# Recognition of TsaE by a Helical Minibinder

A tryptophan on a β-strand was the landmark of the site examined here on TsaE, a bacterial protein of tRNA threonylcarbamoyladenosine biosynthesis. With neighbouring valine, threonine and leucine side chains, it formed a largely nonpolar patch beside a helical stretch rich in acidic residues.

Target sequence: MTTNLPLPFCHDLADEAATIAFGRGIAALLRPGDVVALWGDLGAGKSCLARAIIMARKPEENEAPSPTFTLVQTYGDIWHFDLYRIREADEIYELGWDEAREDGILLIEWPDRLGTLLPENRLDITLTFPSPDRPDRRMICLTASPAWLDRWSAFRALVP

Starting sequence of the 84-residue binder: SEILEELFRRIEALKKFAENRKLGRLLRLLDRVQKRYERVAEEAKTEEDYEEGLEEALFRIKFGLKVVEEKAKKVLEEEKKAAQ

Structure prediction before any mutation:
Amino acid sequence: MTTNLPLPFCHDLADEAATIAFGRGIAALLRPGDVVALWGDLGAGKSCLARAIIMARKPEENEAPSPTFTLVQTYGDIWHFDLYRIREADEIYELGWDEAREDGILLIEWPDRLGTLLPENRLDITLTFPSPDRPDRRMICLTASPAWLDRWSAFRALVP
Amino acid sequence: SEILEELFRRIEALKKFAENRKLGRLLRLLDRVQKRYERVAEEAKTEEDYEEGLEEALFRIKFGLKVVEEKAKKVLEEEKKAAQ
């Protein structure tokens, strides 16, 4: 069977405000059950993007800090995982992984720590620094599994 | 120790709830919570420091129980609807 993939795309983000605005756009397109993997080095903006998504969907939340020490935090149906400090991938089950996977929207920082437990059906968002001399700028790149194809034109439309 | 006694009671109650309803996923989560509880309780007896610190271990136990309790509430609500 031939599987069509959403065409990957990248967008230049001038500053933190641009990252926040892009996160709000992403938030509007997410559905229950979605897995969003956030890739990038320390300080690349993963936490900023996650926070923007959470606050856009849960406007009653005043803060949404990355759960770096606790590994997990929930906001209604949104599950924010920060797996930087996880010692072994199977610890994720203690953090409610199976329950999150039922109907949650999962935002996962440091997804490589899950190895084979990382779901194949997911949105991958990568944040990088386009130049070391431009510390406020970011490049955001989006890729996704075939199940995201029906929404992909809306995601591409987030790029002005 | 009062905290440990309360956590023990919550684990026991939720295990009975999940066992009576054959909720396999919740039982697997409860098994992991119980194992962490047992390690904390054993370290309290010997006065050894827990490797991640007591506060983090208790957070994991409490978070796991919160997840089970929220699911249990949904199960009970569906049972009430089914009984009407």
């Amino acid at each position: 069977m031939t599987t069509n993939l959403p065409l990957p795309f990248c967008h230049d983000l001038a500053d933190e405000a641009a990252t926040i605005a892009f996160g709000r756009g992403i938030a509007a397109l997410l559905r229950p059950g979605d897995v969003v993997a956030l890739w990038g080095d320390l300080g690349a903006g993963k936490s900023c993007l996650a926070r923007a998504i959470i606050m856009a969907r849960k406007p009653e939340e005043n803060e949404a800090p990355s759960p770096t020490f606790t590994l997990v935090q929930t906001y209604g149906d949104i599950w924010h995982f920060d797996l930087y400090r996880i010692r072994e991938a199977d610890e994720i089950y203690e953090l409610g992984w199976d329950e999150a996977r039922e109907d949650g929207i999962l935002l996962i920082e440091w997804p490589d720590r899950l190895g084979t437990l990382l779901p194949e059906n997911r949105l991958d968002i990568t944040l990088t620094f386009p130049s070391p001399d431009r510390p406020d700028r970011r490049m955001i790149c989006l890729t996704a599994s075939p199940a995201w194809l029906d929404r992909w034109s809306a995601f591409r439309a987030l790029v002005p | 120790s009062e905290i440990l006694e309360e956590l023990f009671r919550r684990i026991e109650a939720l295990k009975k709830f999940a066992e009576n309803r054959k909720l396999g996923r919740l039982l697997r989560l409860l098994d992991r919570v119980q194992k962490r509880y047992e390690r904390v309780a054993e370290e309290a007896k010997t006065e050894e420091d827990y490797e991640e610190g007591l506060e983090e271990a208790l957070f994991r136990i409490k978070f796991g129980l919160k997840v089970v309790e929220e699911k249990a509430k949904k199960v009970l609500e569906e049972e009430k609807k089914a009984a009407q």

All structures and binding effects described here, however plausible, were predicted rather than measured. The starting binder faced the target with helices 2 and 3. Each variant was made from the template, meaning the best design so far, and was compared with it.

## p.Arg36Gln and p.Glu51Gln

The first variant placed glutamine at two binder positions. Arg36, in helix 2, had rested against target Glu94 and formed a salt bridge with it, while lying near the like charge of target Arg87. Glu51, in helix 3, had no persistent target contact.

The pair was predicted to weaken binding greatly, and the starting design remained the template. No reliable bound arrangement emerged. Losing the salt bridge may have outweighed any relief of repulsion, but the effects of the two mutations could not be separated.

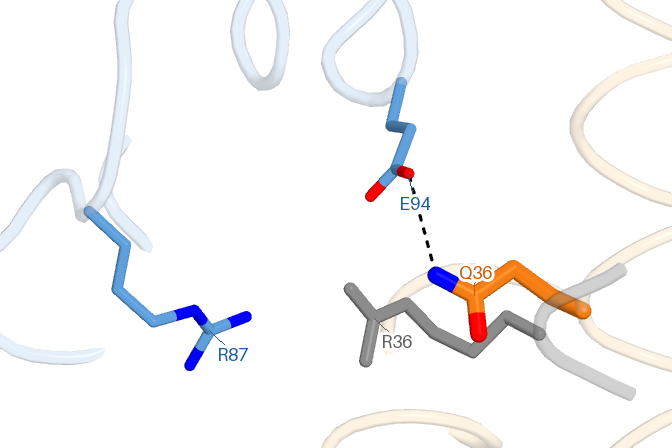
Binder mutation p.Arg36Gln, with the old side chain in gray, the new one in orange, and target Arg87 and Glu94 in blue. Here and below, any dashes link polar atoms that lie close in one sampled model; only those that persist from model to model count as bonds in the text.

## p.Leu29Ile and p.Phe63Leu

This variant exchanged nonpolar side chains. Binder Leu29, in helix 2, had touched target Glu94, while Phe63, in helix 3, had nestled among target Val72, Thr74, Trp79 and Leu95.

Our calculations indicated that the mutations strongly disfavored complex formation, and neither was kept. The binder could not be placed with confidence. Leucine may have covered the patch less fully than a flat ring, and β-branched isoleucine may have strained helix 2.

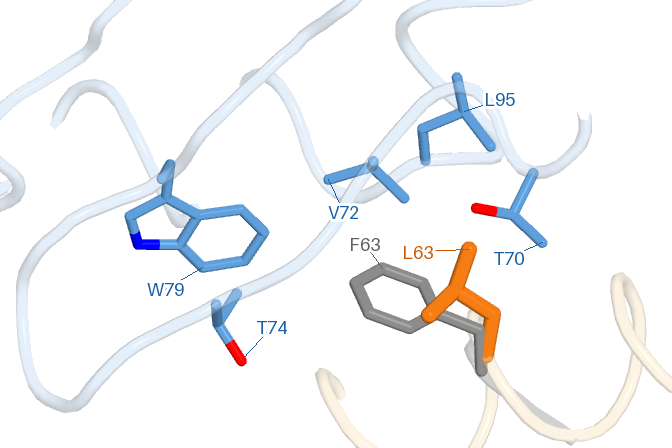
Mutation p.Phe63Leu, with the variant overlaid on the earlier design's pose, beside target Thr70, Val72, Thr74, Trp79 and Leu95.

## p.Lys71Arg

Arginine replaced binder Lys71, a helix 3 residue that had formed a salt bridge with target Glu102. With p.Lys71Arg, the modelled complex seemed more tightly bound, and this variant became the template.

Arg71 lay against target Glu99 and paired with that carboxylate instead. Since the charge was unchanged, the gain probably came from geometry: the guanidinium group reaches farther than lysine's amine and offers a broad edge of hydrogen-bond donors.

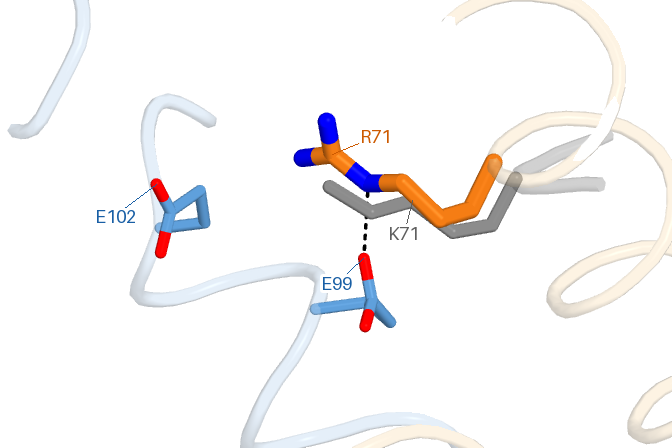
Mutation p.Lys71Arg with target Glu99 and Glu102.

## p.Glu70Lys

This mutation reversed the charge of binder Glu70, which had made no lasting target contact from its place in helix 3. It was predicted to weaken binding and was not carried forward.

Lys70 donated a hydrogen bond to the backbone of target Gly76, so the contacts did not explain the loss. One possibility was repulsion from the binder's own Lys66, a helical turn away.

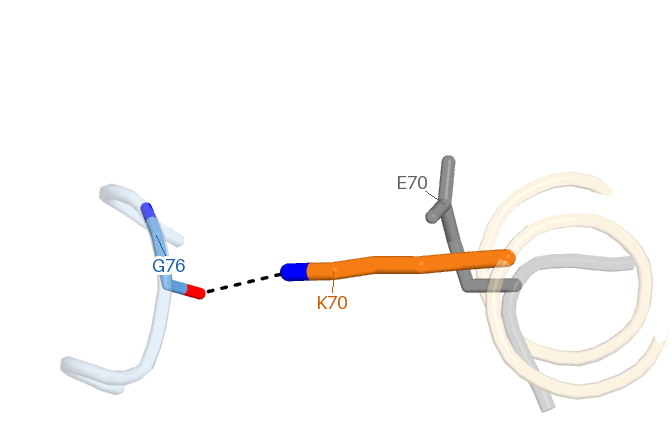
Mutation p.Glu70Lys with target Gly76.

## p.Arg71Met

Methionine replaced binder Arg71, which had lain along target Glu99 in a salt bridge. Our calculations indicated that p.Arg71Met strongly disfavored association with the target, so arginine stayed.

No dependable binding geometry was found. Methionine is long and flexible but neutral, which suggested that length could not substitute for positive charge beside this acidic surface.

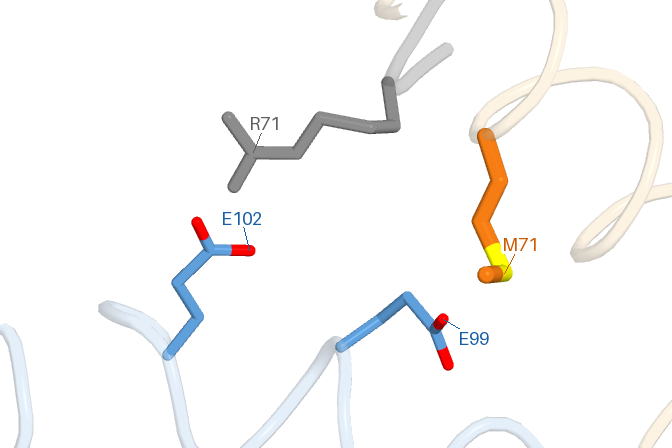
Mutation p.Arg71Met with target Glu99 and Glu102.

## p.Phe63Tyr

This variant added a hydroxyl to binder Phe63, the ring seated against target Val72, Thr74, Trp79 and Leu95. With p.Phe63Tyr, the computed complex seemed far more loosely bound, and the template was unchanged.

The binder's position became uncertain. Aromatic character alone was apparently insufficient: the hydroxyl may have crowded the patch, or shed its water without finding a hydrogen-bond partner.

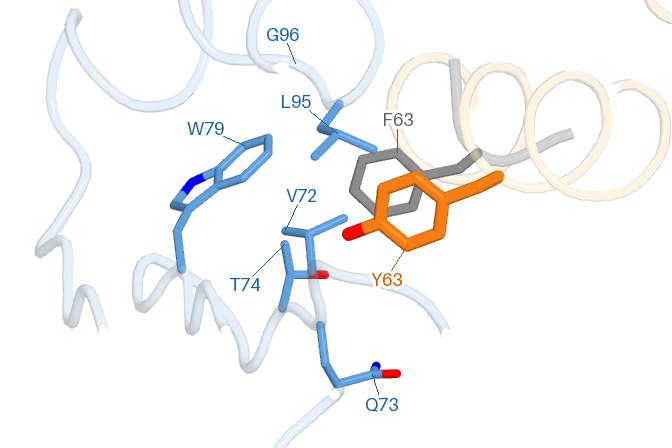
Mutation p.Phe63Tyr with target Val72, Gln73, Thr74, Trp79, Leu95 and Gly96.

## p.Phe63Val

Valine next replaced binder Phe63, removing the ring that had covered the patch around target Trp79. The mutation was predicted to weaken binding severely and was set aside.

No trustworthy complex was obtained. Valine was probably too short to span the gap between the target's strands and Leu95, and its branching is also less suited to a helix.

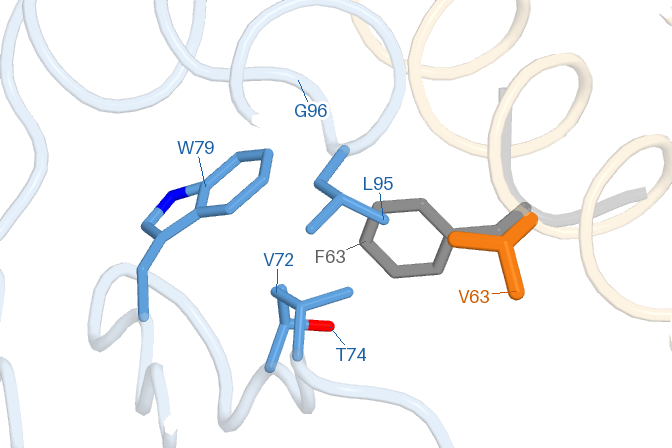
Mutation p.Phe63Val, with the variant overlaid on the earlier design's pose, beside target Val72, Thr74, Trp79, Leu95 and Gly96.

## p.Arg60Phe

Phenylalanine replaced binder Arg60 in helix 3. The arginine had formed salt bridges with target Glu91 and Glu94 and leaned against Glu94 and Leu95, although it also lay near positively charged target Arg87.

Our calculations indicated that p.Arg60Phe heavily disfavored complex formation, and it was discarded. The variant had no well-defined bound position. A phenyl ring could offer nonpolar surface to Leu95, but would presumably leave the glutamates without their countercharge.

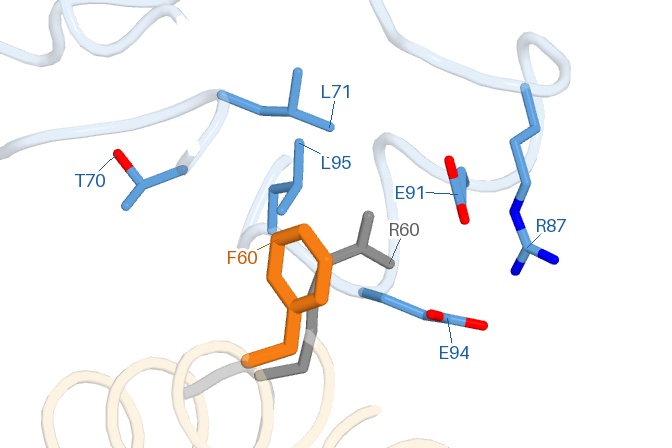
Mutation p.Arg60Phe with target Thr70, Leu71, Arg87, Glu91, Glu94 and Leu95.

## p.Arg36Trp and p.Phe59Met

Both interface helices changed in this variant. Binder Arg36 had touched target Glu94 and paired with its charge, while binder Phe59 had rested on Thr70 in a target loop.

With these mutations, the predicted complex seemed much more loosely bound, and neither was adopted. New contacts could not be assigned reliably. A lost ion pair, the bulk of tryptophan or poorer coverage of Thr70 could each have contributed.

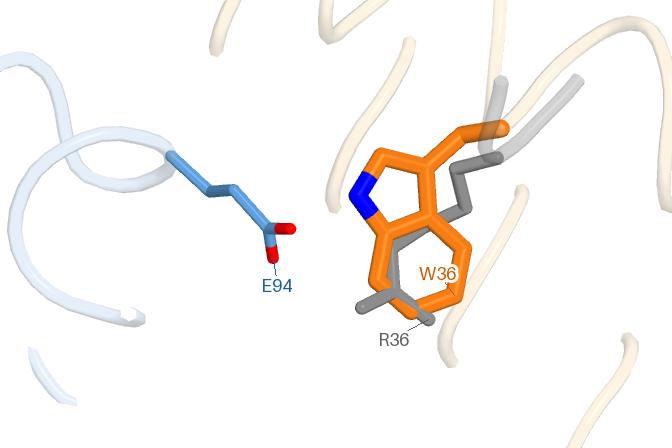
Mutation p.Arg36Trp with target Glu94.

## p.Arg32Gly and p.Arg36Val

This variant removed two arginines from binder helix 2. Arg32 had formed a salt bridge with target Asp90 and stretched across Tyr93 and Glu94, while Arg36 had paired with Glu94. Together the mutations were predicted to weaken binding greatly, so the template stood.

Gly32 and Val36 only grazed Glu94. Binder Arg60 lost its packing against Glu94, and Phe63 lost contact with target Leu95. Binder Arg28 and Leu29 newly met target Tyr93 and Gly96, respectively, while binder Arg39 approached the like charge of target Arg87. The interface appeared to have shifted without replacing the lost ion pairs, and glycine may also have loosened the helix.

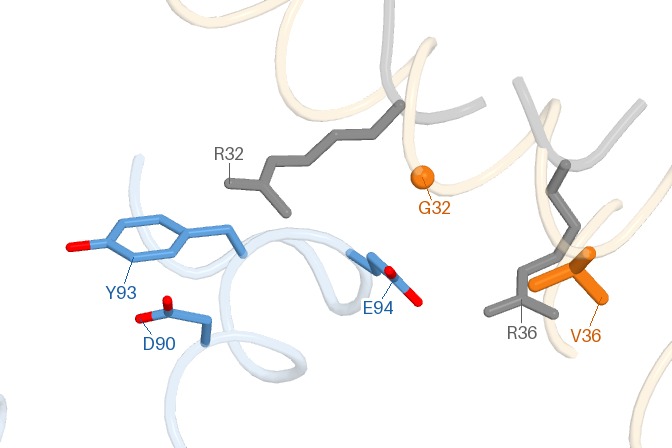
Mutations p.Arg32Gly and p.Arg36Val with target Asp90, Tyr93 and Glu94.

## p.Arg32Asn

Here binder Arg32, the partner of target Asp90, Tyr93 and Glu94, was mutated alone. Our calculations indicated that p.Arg32Asn strongly disfavored binding to the target, and arginine was retained.

Asn32 touched only Glu94, against which binder Arg36 and Arg60 no longer packed. A new salt bridge between binder Arg71 and target Asp103 did not compensate. Arginine's reach and charge at position 32 therefore seemed both to engage Asp90 and to help seat the other arginines around Glu94.

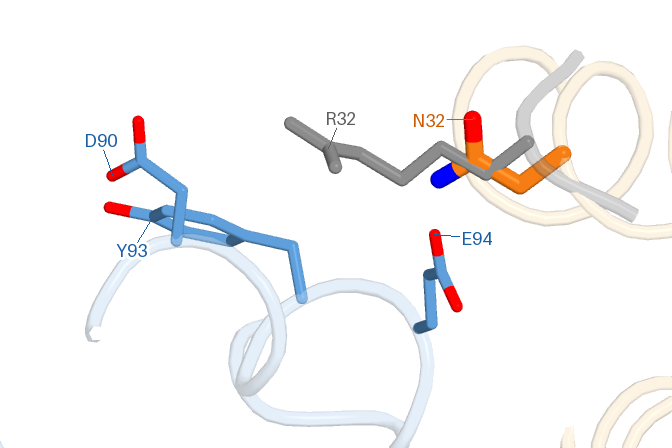
Mutation p.Arg32Asn with target Asp90, Tyr93 and Glu94.

## p.Phe63Asn

Asparagine replaced binder Phe63 opposite its contacts, target Val72, Thr74, Trp79 and Leu95. With p.Phe63Asn, the modelled complex seemed far more loosely bound, and the mutation was dropped.

No convincing bound structure resulted. A small polar amide was probably a poor match for this patch. Taken with the other substitutions here, the result suggested a need for both the size and the nonpolar character of phenylalanine.

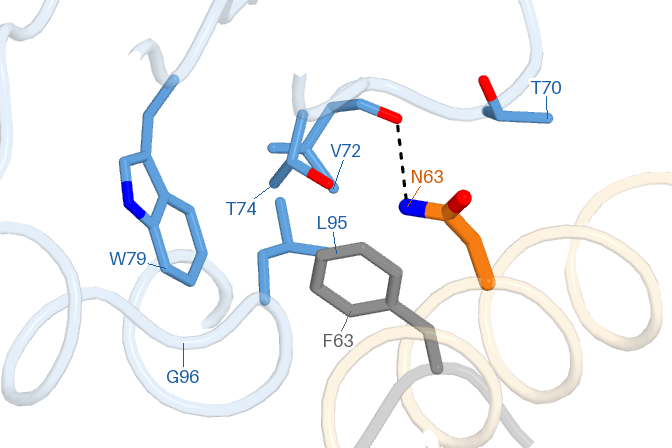
Mutation p.Phe63Asn with target Thr70, Val72, Thr74, Trp79, Leu95 and Gly96.

## p.Leu7Asn and p.Glu19Lys

Both mutations lay in binder helix 1, where neither Leu7 nor Glu19 had consistently touched the target. The pair was predicted to improve binding and joined p.Lys71Arg in the template.

Neither new residue made a stable target contact. Elsewhere, binder Leu29 met target Gly96 and Arg71 gained a salt bridge with target Asp103, although binder Glu56 drew near the like charge of target Glu91. The more positive net charge may have suited the acidic site, or the helices may have settled differently, but neither mutation could be credited alone.

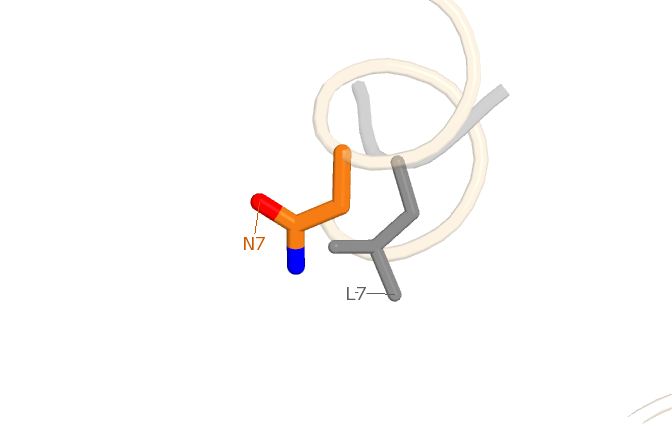
Mutation p.Leu7Asn, with no target residue near enough to be drawn.

## p.Asp49Glu and p.Arg71Leu

This variant altered opposite ends of binder helix 3. Asp49 had no regular target partner, whereas Arg71 had formed salt bridges with target Glu99 and Asp103.

Our calculations indicated that the mutations strongly disfavored complex formation, and both were rejected. The binding mode was left unresolved. Loss of charge at position 71 was the likelier cause, given the result for p.Arg71Met, though a contribution from p.Asp49Glu could not be excluded.

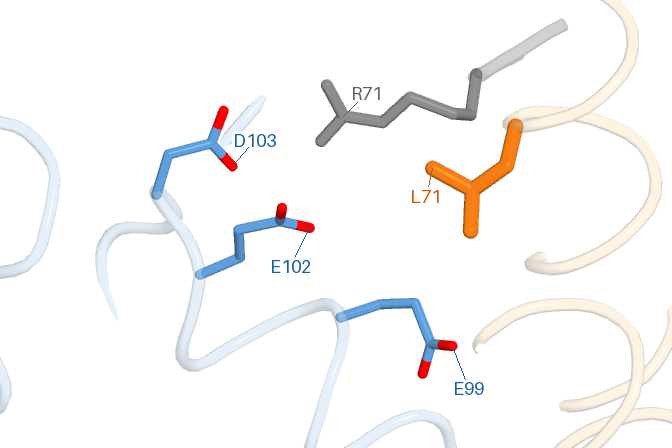
Mutation p.Arg71Leu with target Glu99, Glu102 and Asp103.

## p.Glu47Pro

Proline replaced binder Glu47, which lay at the start of helix 3 without sustained target contact. With p.Glu47Pro, the computed complex seemed more tightly bound, and the variant became the template.

Pro47 likewise had no steady partner, but binder Arg32 gained a hydrogen bond to the backbone of target Asp90. The benefit was presumably indirect. Proline is often well accommodated in a helix's first turn and may have stiffened it, and the mutation also removed a negative charge.

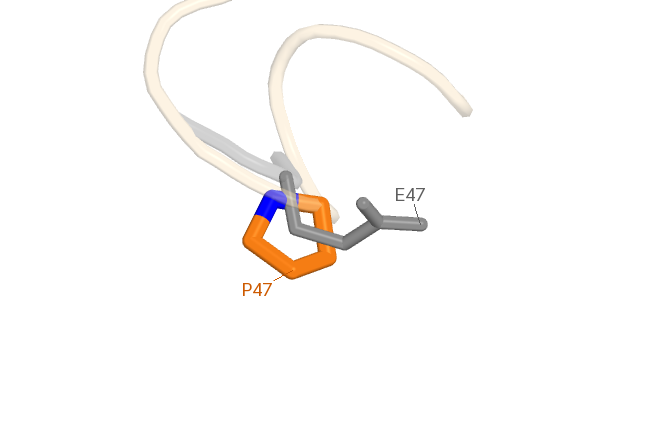
Mutation p.Glu47Pro, with no target residue near enough to be drawn.

## The resulting design and the target's preferences

The best design combined p.Leu7Asn, p.Glu19Lys, p.Glu47Pro and p.Lys71Arg. It was predicted to bind far better than the starting design, and its interface was modelled with confidence.

Final sequence: SEILEENFRRIEALKKFAKNRKLGRLLRLLDRVQKRYERVAEEAKTPEDYEEGLEEALFRIKFGLKVVEERAKKVLEEEKKAAQ

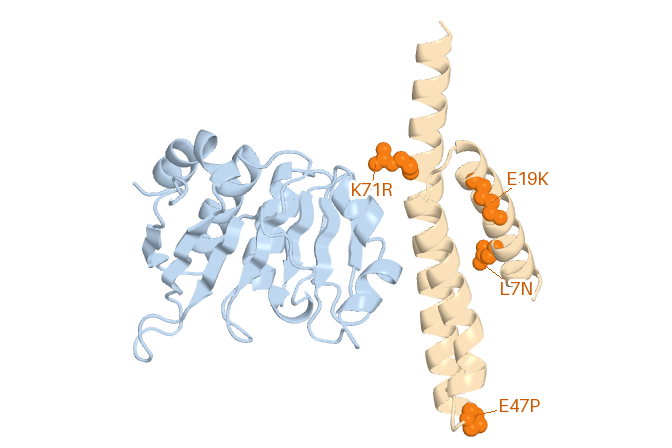
The whole final complex, with the target in pale blue, the binder in pale orange, and side chains that differ from the start as orange spheres.

The predictions favored a phenyl ring flanked by long, positively charged side chains. Binder Phe63 covered target Val72, Thr74, Trp79 and Leu95. Binder Arg32, Arg36 and Arg60 engaged the acidic cluster of target Asp90, Glu91 and Glu94, while Arg71, preferred over lysine, paired with target Glu99 and Asp103. Other contacts were not tested individually, among them binder Phe59 with target Thr70, Val67 with target Trp79, and the salt bridges of binder Arg25 and Arg28.

The predictions disfavored shrinking Phe63 or adding polarity to it, replacing the tested interface arginines with neutral residues, and placing lysine at position 70. With the central contacts preserved, they also favored changes away from the interface that reduced the binder's negative charge and may have adjusted its helices.